# Mutating a nanobody against an eL8/eL30/eS12/Gadd45 domain protein

The starting design was a nanobody that laid its third binding loop, CDR3, along a strand of a Bacillota ribosomal protein eL8/eL30/eS12/Gadd45 domain-containing protein. All structures and effects described here came from computer predictions of the interface, and none was measured.

Target sequence: MEGEKSSNSAGPAVVAGLREVTRGIKENRIKSVTIALNADEKLKNQLSSICLLNKIPMSYIRSKEELGQIMGLEVSCSVTGELK

Starting nanobody: QVQLVESGGGLVQAGGSLRLSCAVSGRTSSIAEMGWFRQAPGKEREFVATIIRSDGSTLYADSVKGRFTISRDTAKNMVFLQMNSLKIEDTALYYCAVSPIISLNGGFRPGIGTYWGQGTQVTVSS

In silico complex, binder last:
Amino acid sequence: MEGEKSSNSAGPAVVAGLREVTRGIKENRIKSVTIALNADEKLKNQLSSICLLNKIPMSYIRSKEELGQIMGLEVSCSVTGELK
Amino acid sequence: QVQLVESGGGLVQAGGSLRLSCAVSGRTSSIAEMGWFRQAPGKEREFVATIIRSDGSTLYADSVKGRFTISRDTAKNMVFLQMNSLKIEDTALYYCAVSPIISLNGGFRPGIGTYWGQGTQVTVSS
Repeated sequence: MEGEKSSNSAGPAVVAGLREVTRGIKENRIKSVTIALNADEKLKNQLSSICLLNKIPMSYIRSKEELGQIMGLEVSCSVTGELK
Repeated sequence: QVQLVESGGGLVQAGGSLRLSCAVSGRTSSIAEMGWFRQAPGKEREFVATIIRSDGSTLYADSVKGRFTISRDTAKNMVFLQMNSLKIEDTALYYCAVSPIISLNGGFRPGIGTYWGQGTQVTVSS
């Protein structure tokens, strides 16, 4: 780790969206979840409950736009799940 | 788009002190969590300390609690690690890290979105 620069294209694979993340959790393919703080409250509450029940670590980022950018997506997104 | 430069490492006697600095530049407005990690020879990199940019809340690894203090200067985009009562076991390459993502519980979890410096060597001698 010689001060390696980090880039979105070199990171682990992720899935985006409530449906895909929920499915991945049920299939035991998700090691962590990141939620955008400005995402819909119903979505955040639903996903928080699923993560708590399945003991999935959670993280937050300020906005859907930033989450999309960091994950290398061409669009904003409310939630991502990092694959095992 | 974000660069980190660590400084302040060196050789110090056990019981001594060092202050590490990390200058963060580039597109820094999105940075939300900042921290320090270290890697000793033959070991995996380990979490040392983290600070949340917005409210200054901190978390420390058990091995450094009471001896190390993380702080930040929001206006200058700097993060610091004051290391007191240094032990031989603190010898390591110390890395600064920042992220727009805030990890819940258990400290800074590096991953997608994490930016790293190249590290500064701290060597503690008897």

Residues are numbered sequentially along each chain, without an antibody numbering scheme. The nanobody's Ile102 and Leu104 formed backbone-to-backbone hydrogen bonds with the target's Tyr60 and Met58, respectively, while its Arg109 reached target Pro57, Met58 and Ser59. Nanobody Pro100 and Ile101 covered target Thr34, Ile61 and Ile70, and nanobody Ile112 lay against target Pro12, Ile70 and Met71.

Each variant was made from, and compared with, the best design up to that point, called the parent. All mutations were in the nanobody.

## 1. Ser29→Phe and Leu104→Ile

Ser29, in CDR1, grazed target Arg62, and Leu104 rested against target Met58 and Tyr60. In the prediction, the double mutant looked like a step backward.

Phe29 leaned on target Glu66, which also gained a backbone-mediated hydrogen bond with nanobody Ser30. Ile104 kept the leucine's contacts and added target Ser59. An aromatic ring may be a poor neighbor for a carboxylate, but this variant could not separate the two mutations.

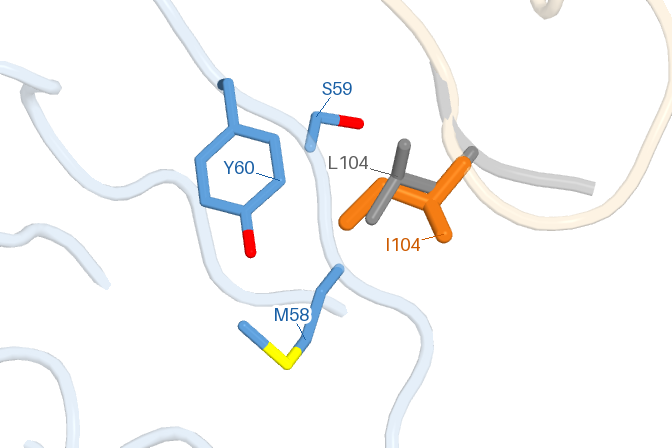
Leu104→Ile beside target Met58, Ser59 and Tyr60, with the old side chain gray, the new one orange and target residues blue. Throughout, dashed lines are the polar contacts of just the one model drawn; the text follows the consensus of the predictions, so the two can differ.

## 2. Ser29→Asp and Pro100→Tyr

Ser29 lay at the fringe near target Arg62, whereas Pro100 sat against target Ile61 and Ile70. Together the mutations severely impaired predicted binding.

The complex could not be modelled with confidence, leaving no reliable contacts to interpret. Either a negative charge near target Glu66 or the loss of proline's compact ring might have been responsible.

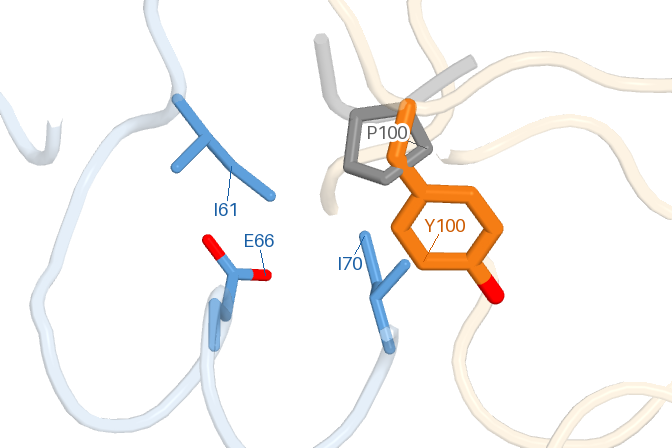
Pro100→Tyr with target Ile61, Glu66 and Ile70.

## 3. Ser103→Thr

Ser103, between the two backbone-bonded CDR3 residues, only brushed target Met58 and Ser59. The effect of threonine on computed binding was detrimental.

Thr103 made the same faint contacts, and nanobody Ile101 gained packing with target Ser59. These contacts did not explain the loss, although the added methyl group may have been awkward so close to the paired backbones.

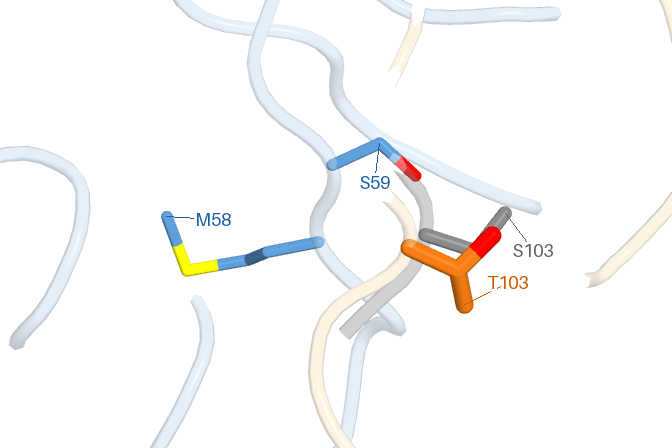
Ser103→Thr with target Met58 and Ser59.

## 4. Leu104→Phe

Leu104 bonded to the backbone of target Met58 and nestled against that residue and Tyr60. With phenylalanine, predicted affinity declined from that of the parent.

Phe104 kept the same bond and partners. The larger ring found nothing new to touch, suggesting that side-chain shape mattered more here than added hydrophobic bulk.

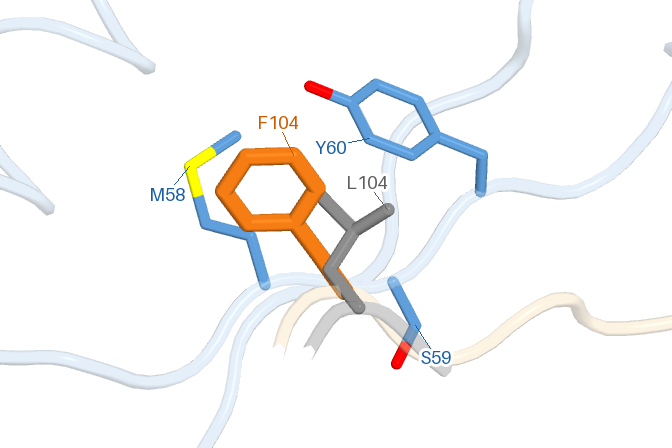
Leu104→Phe with target Met58, Ser59 and Tyr60.

## 5. Ile102→Val and Gly111→Ser

Ile102 engaged target Tyr60 through its backbone, and Gly111, also in CDR3, had no stable contact. This mutant looked like an improvement in modelled binding and became the parent.

Val102 kept the backbone bond and now also packed against Tyr60. Ser111 just reached target Glu82, while nanobody Ile112 lost its packing with target Ile70. Valine retains the β-branching that favors an extended backbone and may have fitted the tyrosine more snugly, though Ser111 could also have contributed.

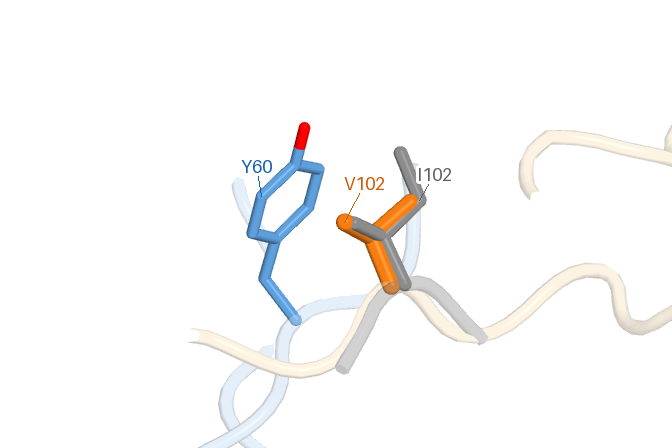
Ile102→Val with target Tyr60.

## 6. Ile101→Gln and Ser103→Tyr

Ile101 lay against target Thr34 and Ile61, and Ser103 skimmed target Met58 and Ser59. The pair weakened predicted binding.

Gln101 hydrogen-bonded to target Thr34 and Ser59 and reached Ile70, but gave up Ile61. Tyr103 pressed against Ser59, and nanobody Arg109 lost its hydrogen bond to that serine. The new polar contacts apparently did not repay the loss of established ones.

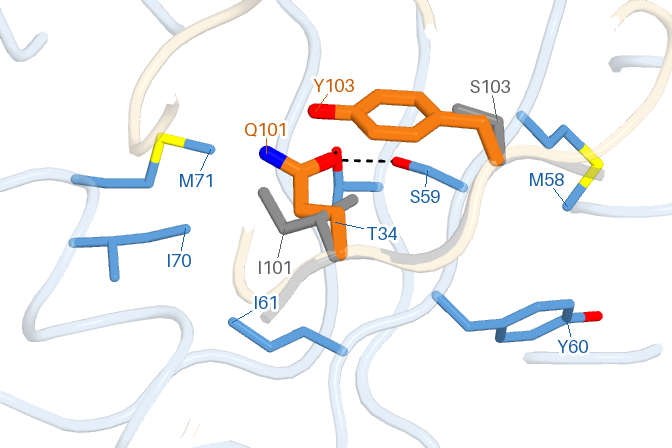
Ile101→Gln and Ser103→Tyr with target residues including Thr34, Ser59, Ile61 and Ile70.

## 7. Glu33→Gln and Asn105→Gly

Neither Glu33 in CDR1 nor Asn105 in CDR3 touched the target consistently. The effect of the mutations on predicted binding was favorable, and both were carried forward.

Gln33 and Gly105 also stayed clear of the target, so contacts offered no explanation. Removing a charge, or allowing CDR3 to turn more easily at a glycine, may have helped indirectly.

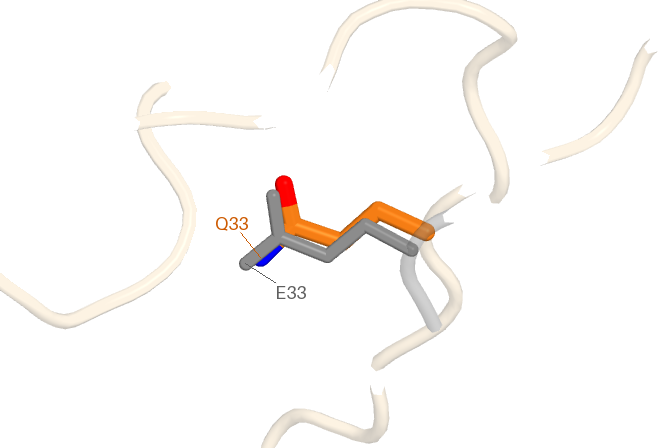
Glu33→Gln, with no target residue near enough to be drawn.

## 8. Ile101→Leu and Ser103→Val

Ile101 still covered target Thr34 and Ile61, with Ser103 lightly touching target Met58 and Ser59. Computed affinity fell far below the parent's.

Leu101 kept the isoleucine's partners and added Ser59, and Val103 remained marginal. However, nanobody Arg109 lost both its packing with target Pro57 and its bond to the Met58 backbone. One or both of these modest changes probably displaced the arginine.

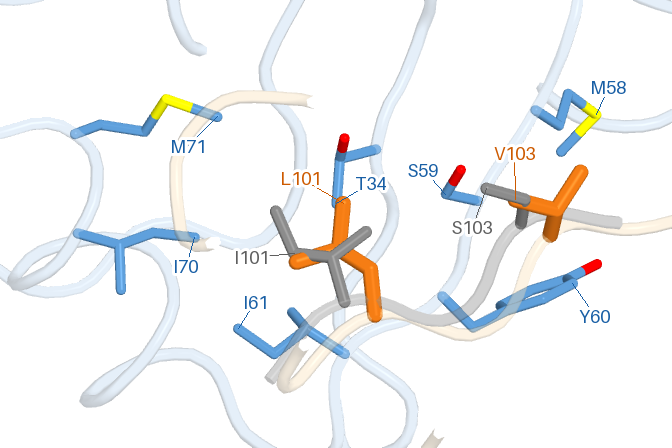
Ile101→Leu and Ser103→Val with target residues including Thr34, Met58, Ser59 and Ile61.

## 9. Ser54→Val

Ser54, in CDR2, made glancing contact with target Tyr60. In the prediction, the valine mutant looked essentially unchanged, and the parent was retained.

Val54 had no persistent target contact, so the serine's light touch had probably contributed little.

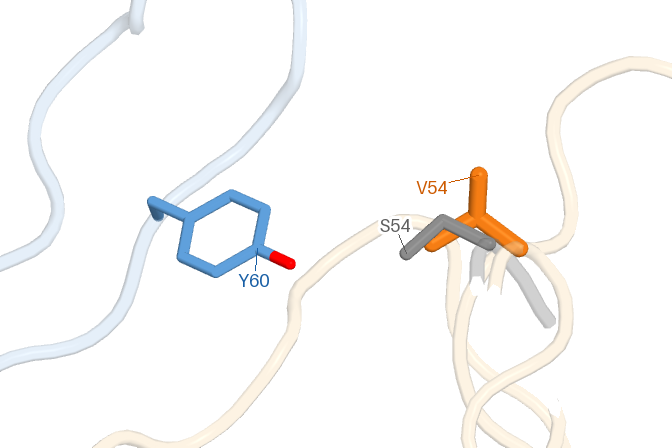
Ser54→Val with target Tyr60.

## 10. Ser30→Tyr and Arg109→Asn

In this parent, Ser30 of CDR1 hydrogen-bonded to target Glu66. Arg109 lay against target Pro57 and bonded to Ser59 and the Met58 backbone. Replacing both greatly impaired modelled binding.

Tyr30 traded the hydrogen bond for packing with target Arg62 and Glu66, and Asn109 lost hold of the target altogether. Asparagine was probably too short to do the arginine's work, although both mutations removed polar contacts.

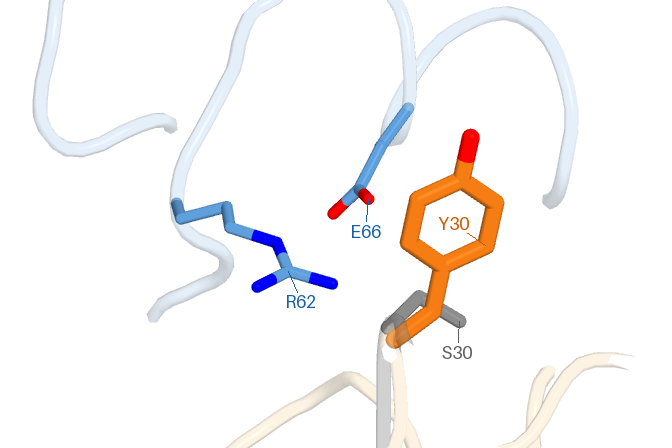
Ser30→Tyr with target Arg62 and Glu66.

## 11. Ser30→Asn and Val102→Leu

Ser30 bonded to target Glu66, and Val102 met target Tyr60 through both backbone bonding and packing. The predicted effect on binding was unfavorable.

Asn30 preserved the bond to Glu66 and added packing, whereas Leu102 kept only its backbone bond. Lost packing with Tyr60 was the more visible cost, though its effect was not isolated.

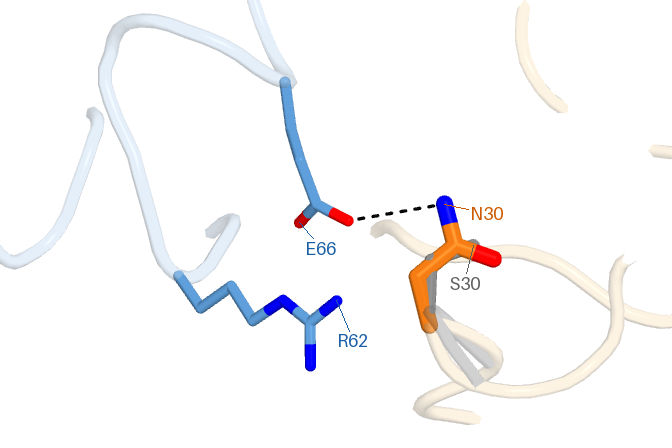
Ser30→Asn with target Arg62 and Glu66.

## 12. Ser30→Gly and Val102→Ser

The same two residues, which held target Glu66 and Tyr60 respectively, were made smaller. Predicted affinity dropped steeply relative to the parent.

Gly30 lost the hydrogen bond, and Ser102 kept its backbone bond without packing against Tyr60. Nanobody Ser103 gained a bond to target Ser59, but Leu104 lost its packing with target Met58. Backbone pairing seemed to need the support of well-fitted side chains.

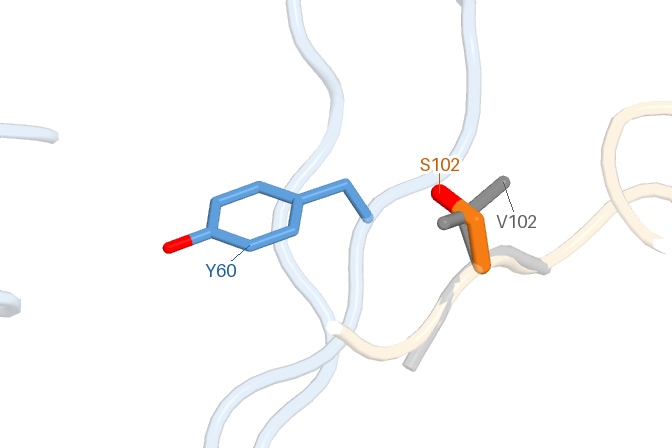
Val102→Ser with target Tyr60.

## 13. Arg27→Lys and Leu104→Arg

Arg27, in CDR1, brushed target Gln69, and Leu104 lay against target Met58 and Tyr60. The mutant looked like a setback for computed binding.

Lys27 made no lasting contact. Arg104 retained the backbone bond and Tyr60 but no longer packed against Met58. A long, charged side chain probably suited this hydrophobic surface poorly, though the lysine may have shared the cost.

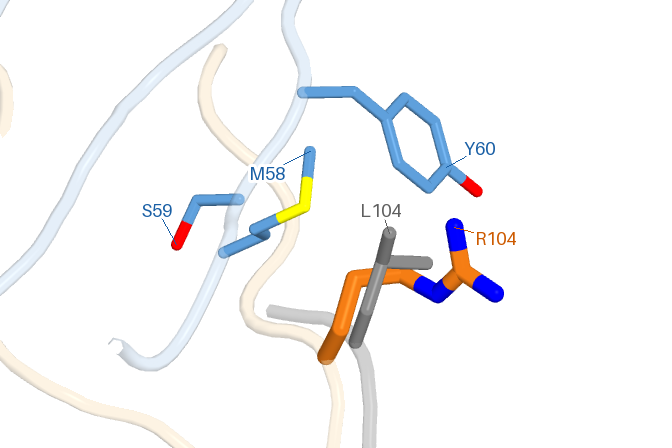
Leu104→Arg with target Met58, Ser59 and Tyr60.

## 14. Pro100→Thr and Arg109→Lys

Pro100 rested on target Ile61 and Ile70, while Arg109 gripped the target from Pro57 to Ser59. These mutations sharply reduced predicted binding.

Thr100 only grazed the isoleucines and target Tyr60. Lys109 made faint contact with Pro57 and lost the hydrogen bonds. Positive charge alone thus seemed unable to replace arginine's broad guanidinium group, although the lost proline packing could have mattered as much.

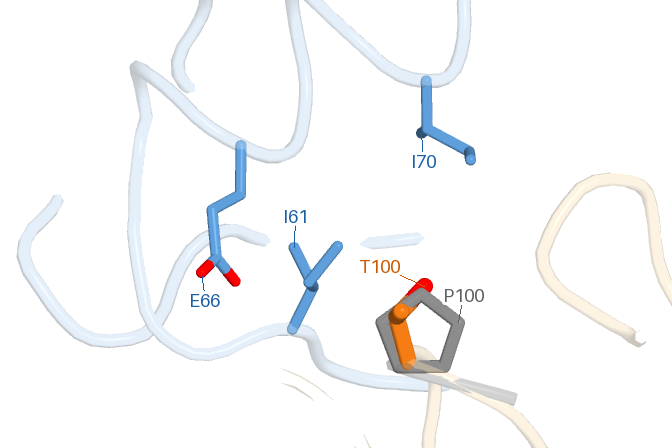
Pro100→Thr with target Ile61, Glu66 and Ile70.

## 15. Arg27→Leu and Pro100→Tyr

Arg27 lay at the edge of the interface by target Gln69, and Pro100 bridged target Ile61 and Ile70. The effect on modelled binding was detrimental.

Leu27 stayed off the target, and Tyr100 packed against Ile70 but not Ile61, suggesting a poorer fit than proline. Tyr100 could be placed here, unlike in variant 2, hinting that Asp29 had contributed to that result, though the parents also differed.

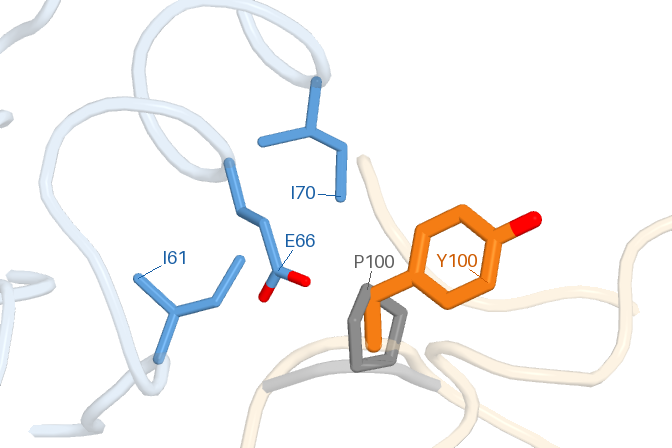
Pro100→Tyr with target Ile61, Glu66 and Ile70.

## 16. Leu104→Ile

Leu104, still backbone-bonded to target Met58 and packed against it and Tyr60, was changed on its own. Predicted affinity improved over the parent's, and the mutation was kept.

Ile104 preserved those contacts and added target Ser59. Its branch close to the backbone probably fitted the strand better than leucine or phenylalanine had. The loss in variant 1 may therefore have come from Phe29, although the parent had since changed.

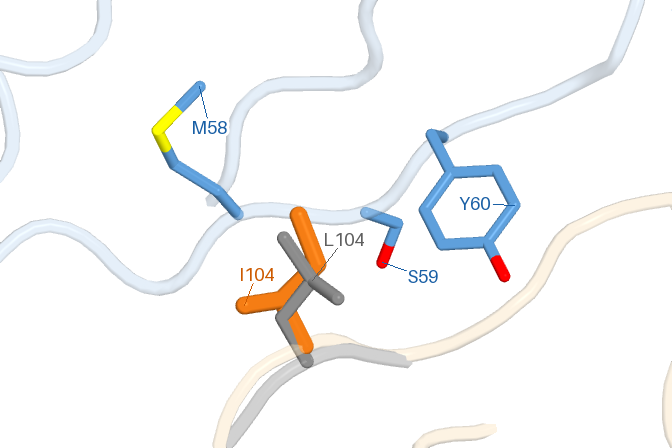
Leu104→Ile with target Met58, Ser59 and Tyr60.

## 17. Pro100→Ile and Ile101→Leu

Pro100 contacted target Ile61 and Ile70, and Ile101 contacted target Thr34 and Ile61. In the prediction, this mutant looked like a large step backward.

Both new residues kept these partners, Leu101 added target Ser59, and nanobody Ile112 picked up target Pro12. The contacts did not account for the decline. Proline's rigidity and isoleucine's branching may have shaped the loop in ways their replacements could not.

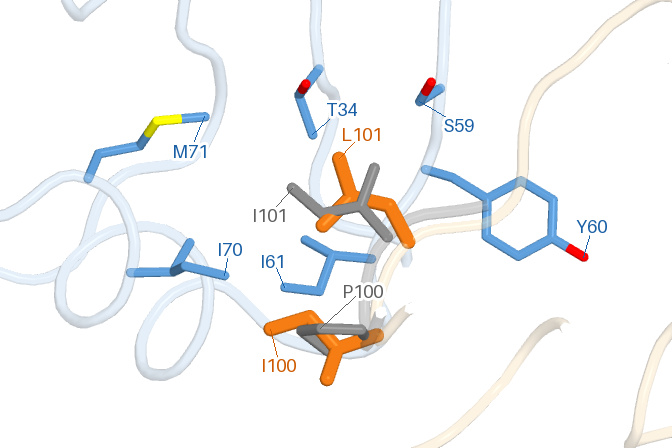
Pro100→Ile and Ile101→Leu with target residues including Thr34, Ser59, Ile61 and Ile70.

## 18. Pro100→Arg and Gly113→Ser

Pro100 sat against target Ile61 and Ile70, and Gly113, in CDR3, skimmed Ile70. The two mutations lowered computed affinity.

Arg100 formed a salt bridge with target Glu66 and a hydrogen bond with Gln69, keeping Ile70 but losing Ile61. Ser113 remained peripheral, while nanobody Ile101 and Ile112 gained target Ser59 and Pro12, respectively. Polar bonds near solvent often yield little, and these may not have offset the missing proline.

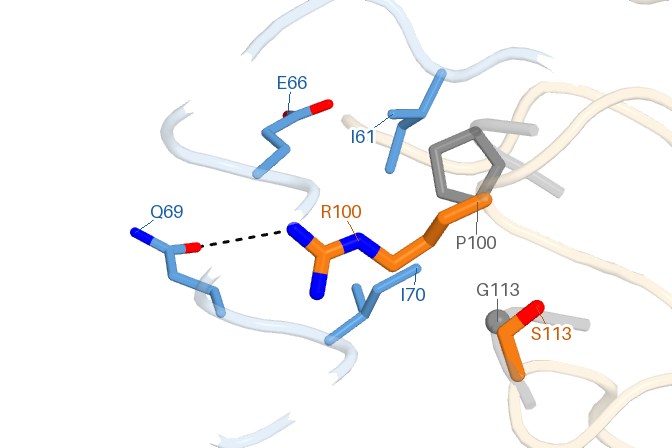
Pro100→Arg and Gly113→Ser with target Ile61, Glu66, Gln69 and Ile70.

## 19. Ser30→Thr and Ser103→Trp

In this parent, Ser30 only brushed target Arg62 and Glu66, as Ser103 did target Met58 and Ser59. The effect on predicted binding was strongly detrimental.

Thr30 packed against Glu66, Trp103 spread across target Ser32, Pro57, Met58 and Ser59, and nanobody Ile101 reached target Ile70. Meanwhile, Ile104 lost Ser59 and Arg109 lost its hydrogen bonds to the target. The bulky indole probably crowded the arginine's site.

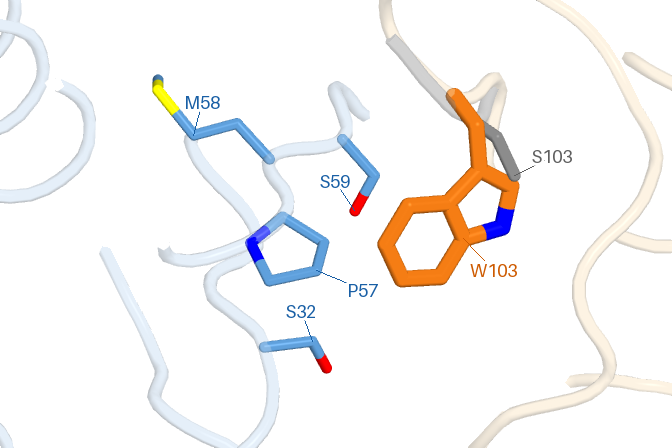
Ser103→Trp with target Ser32, Pro57, Met58 and Ser59.

## What this target wants from a binder

The best design was variant 16, carrying Glu33→Gln, Ile102→Val, Leu104→Ile, Asn105→Gly and Gly111→Ser. It had a confidently modelled interface and was predicted to bind far better than the starting nanobody.

Final nanobody: QVQLVESGGGLVQAGGSLRLSCAVSGRTSSIAQMGWFRQAPGKEREFVATIIRSDGSTLYADSVKGRFTISRDTAKNMVFLQMNSLKIEDTALYYCAVSPIVSIGGGFRPSIGTYWGQGTQVTVSS

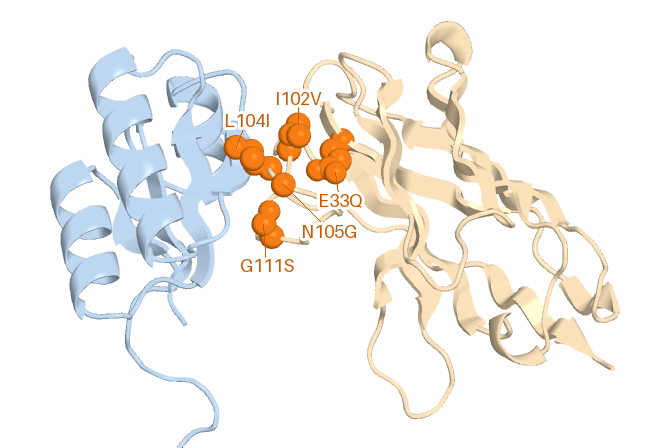
The final complex, with the target pale blue, the nanobody pale orange and side chains that differ from the start as orange spheres.

The predictions favored a CDR3 paired backbone to backbone with the target strand at Met58 and Tyr60. The nanobody residues making those bonds did best as β-branched hydrophobes, with Val102 against Tyr60 and Ile104 spanning Met58 to Tyr60. Between them, serine was preferred at position 103, where every larger residue appeared in a poorer variant.

Nanobody Pro100 and Ile101 suited the largely hydrophobic patch of target Thr34, Ile61 and Ile70, and Ile112 covered target Met71. Position 109 appeared to need arginine's reach and hydrogen bonding to hold target Pro57, Met58 and Ser59. Gln33, Gly105 and Ser111 belonged to favorable pairs, but their individual value remained unknown, as did that of most residues changed only in combination.

The predictions argued against replacing Pro100 or Ile101, placing aromatic or charged residues at position 104, or disturbing Arg109, even indirectly. Added contacts, including a salt bridge, often accompanied weaker predicted binding, so preserving the close fit along the target strand was the better guide.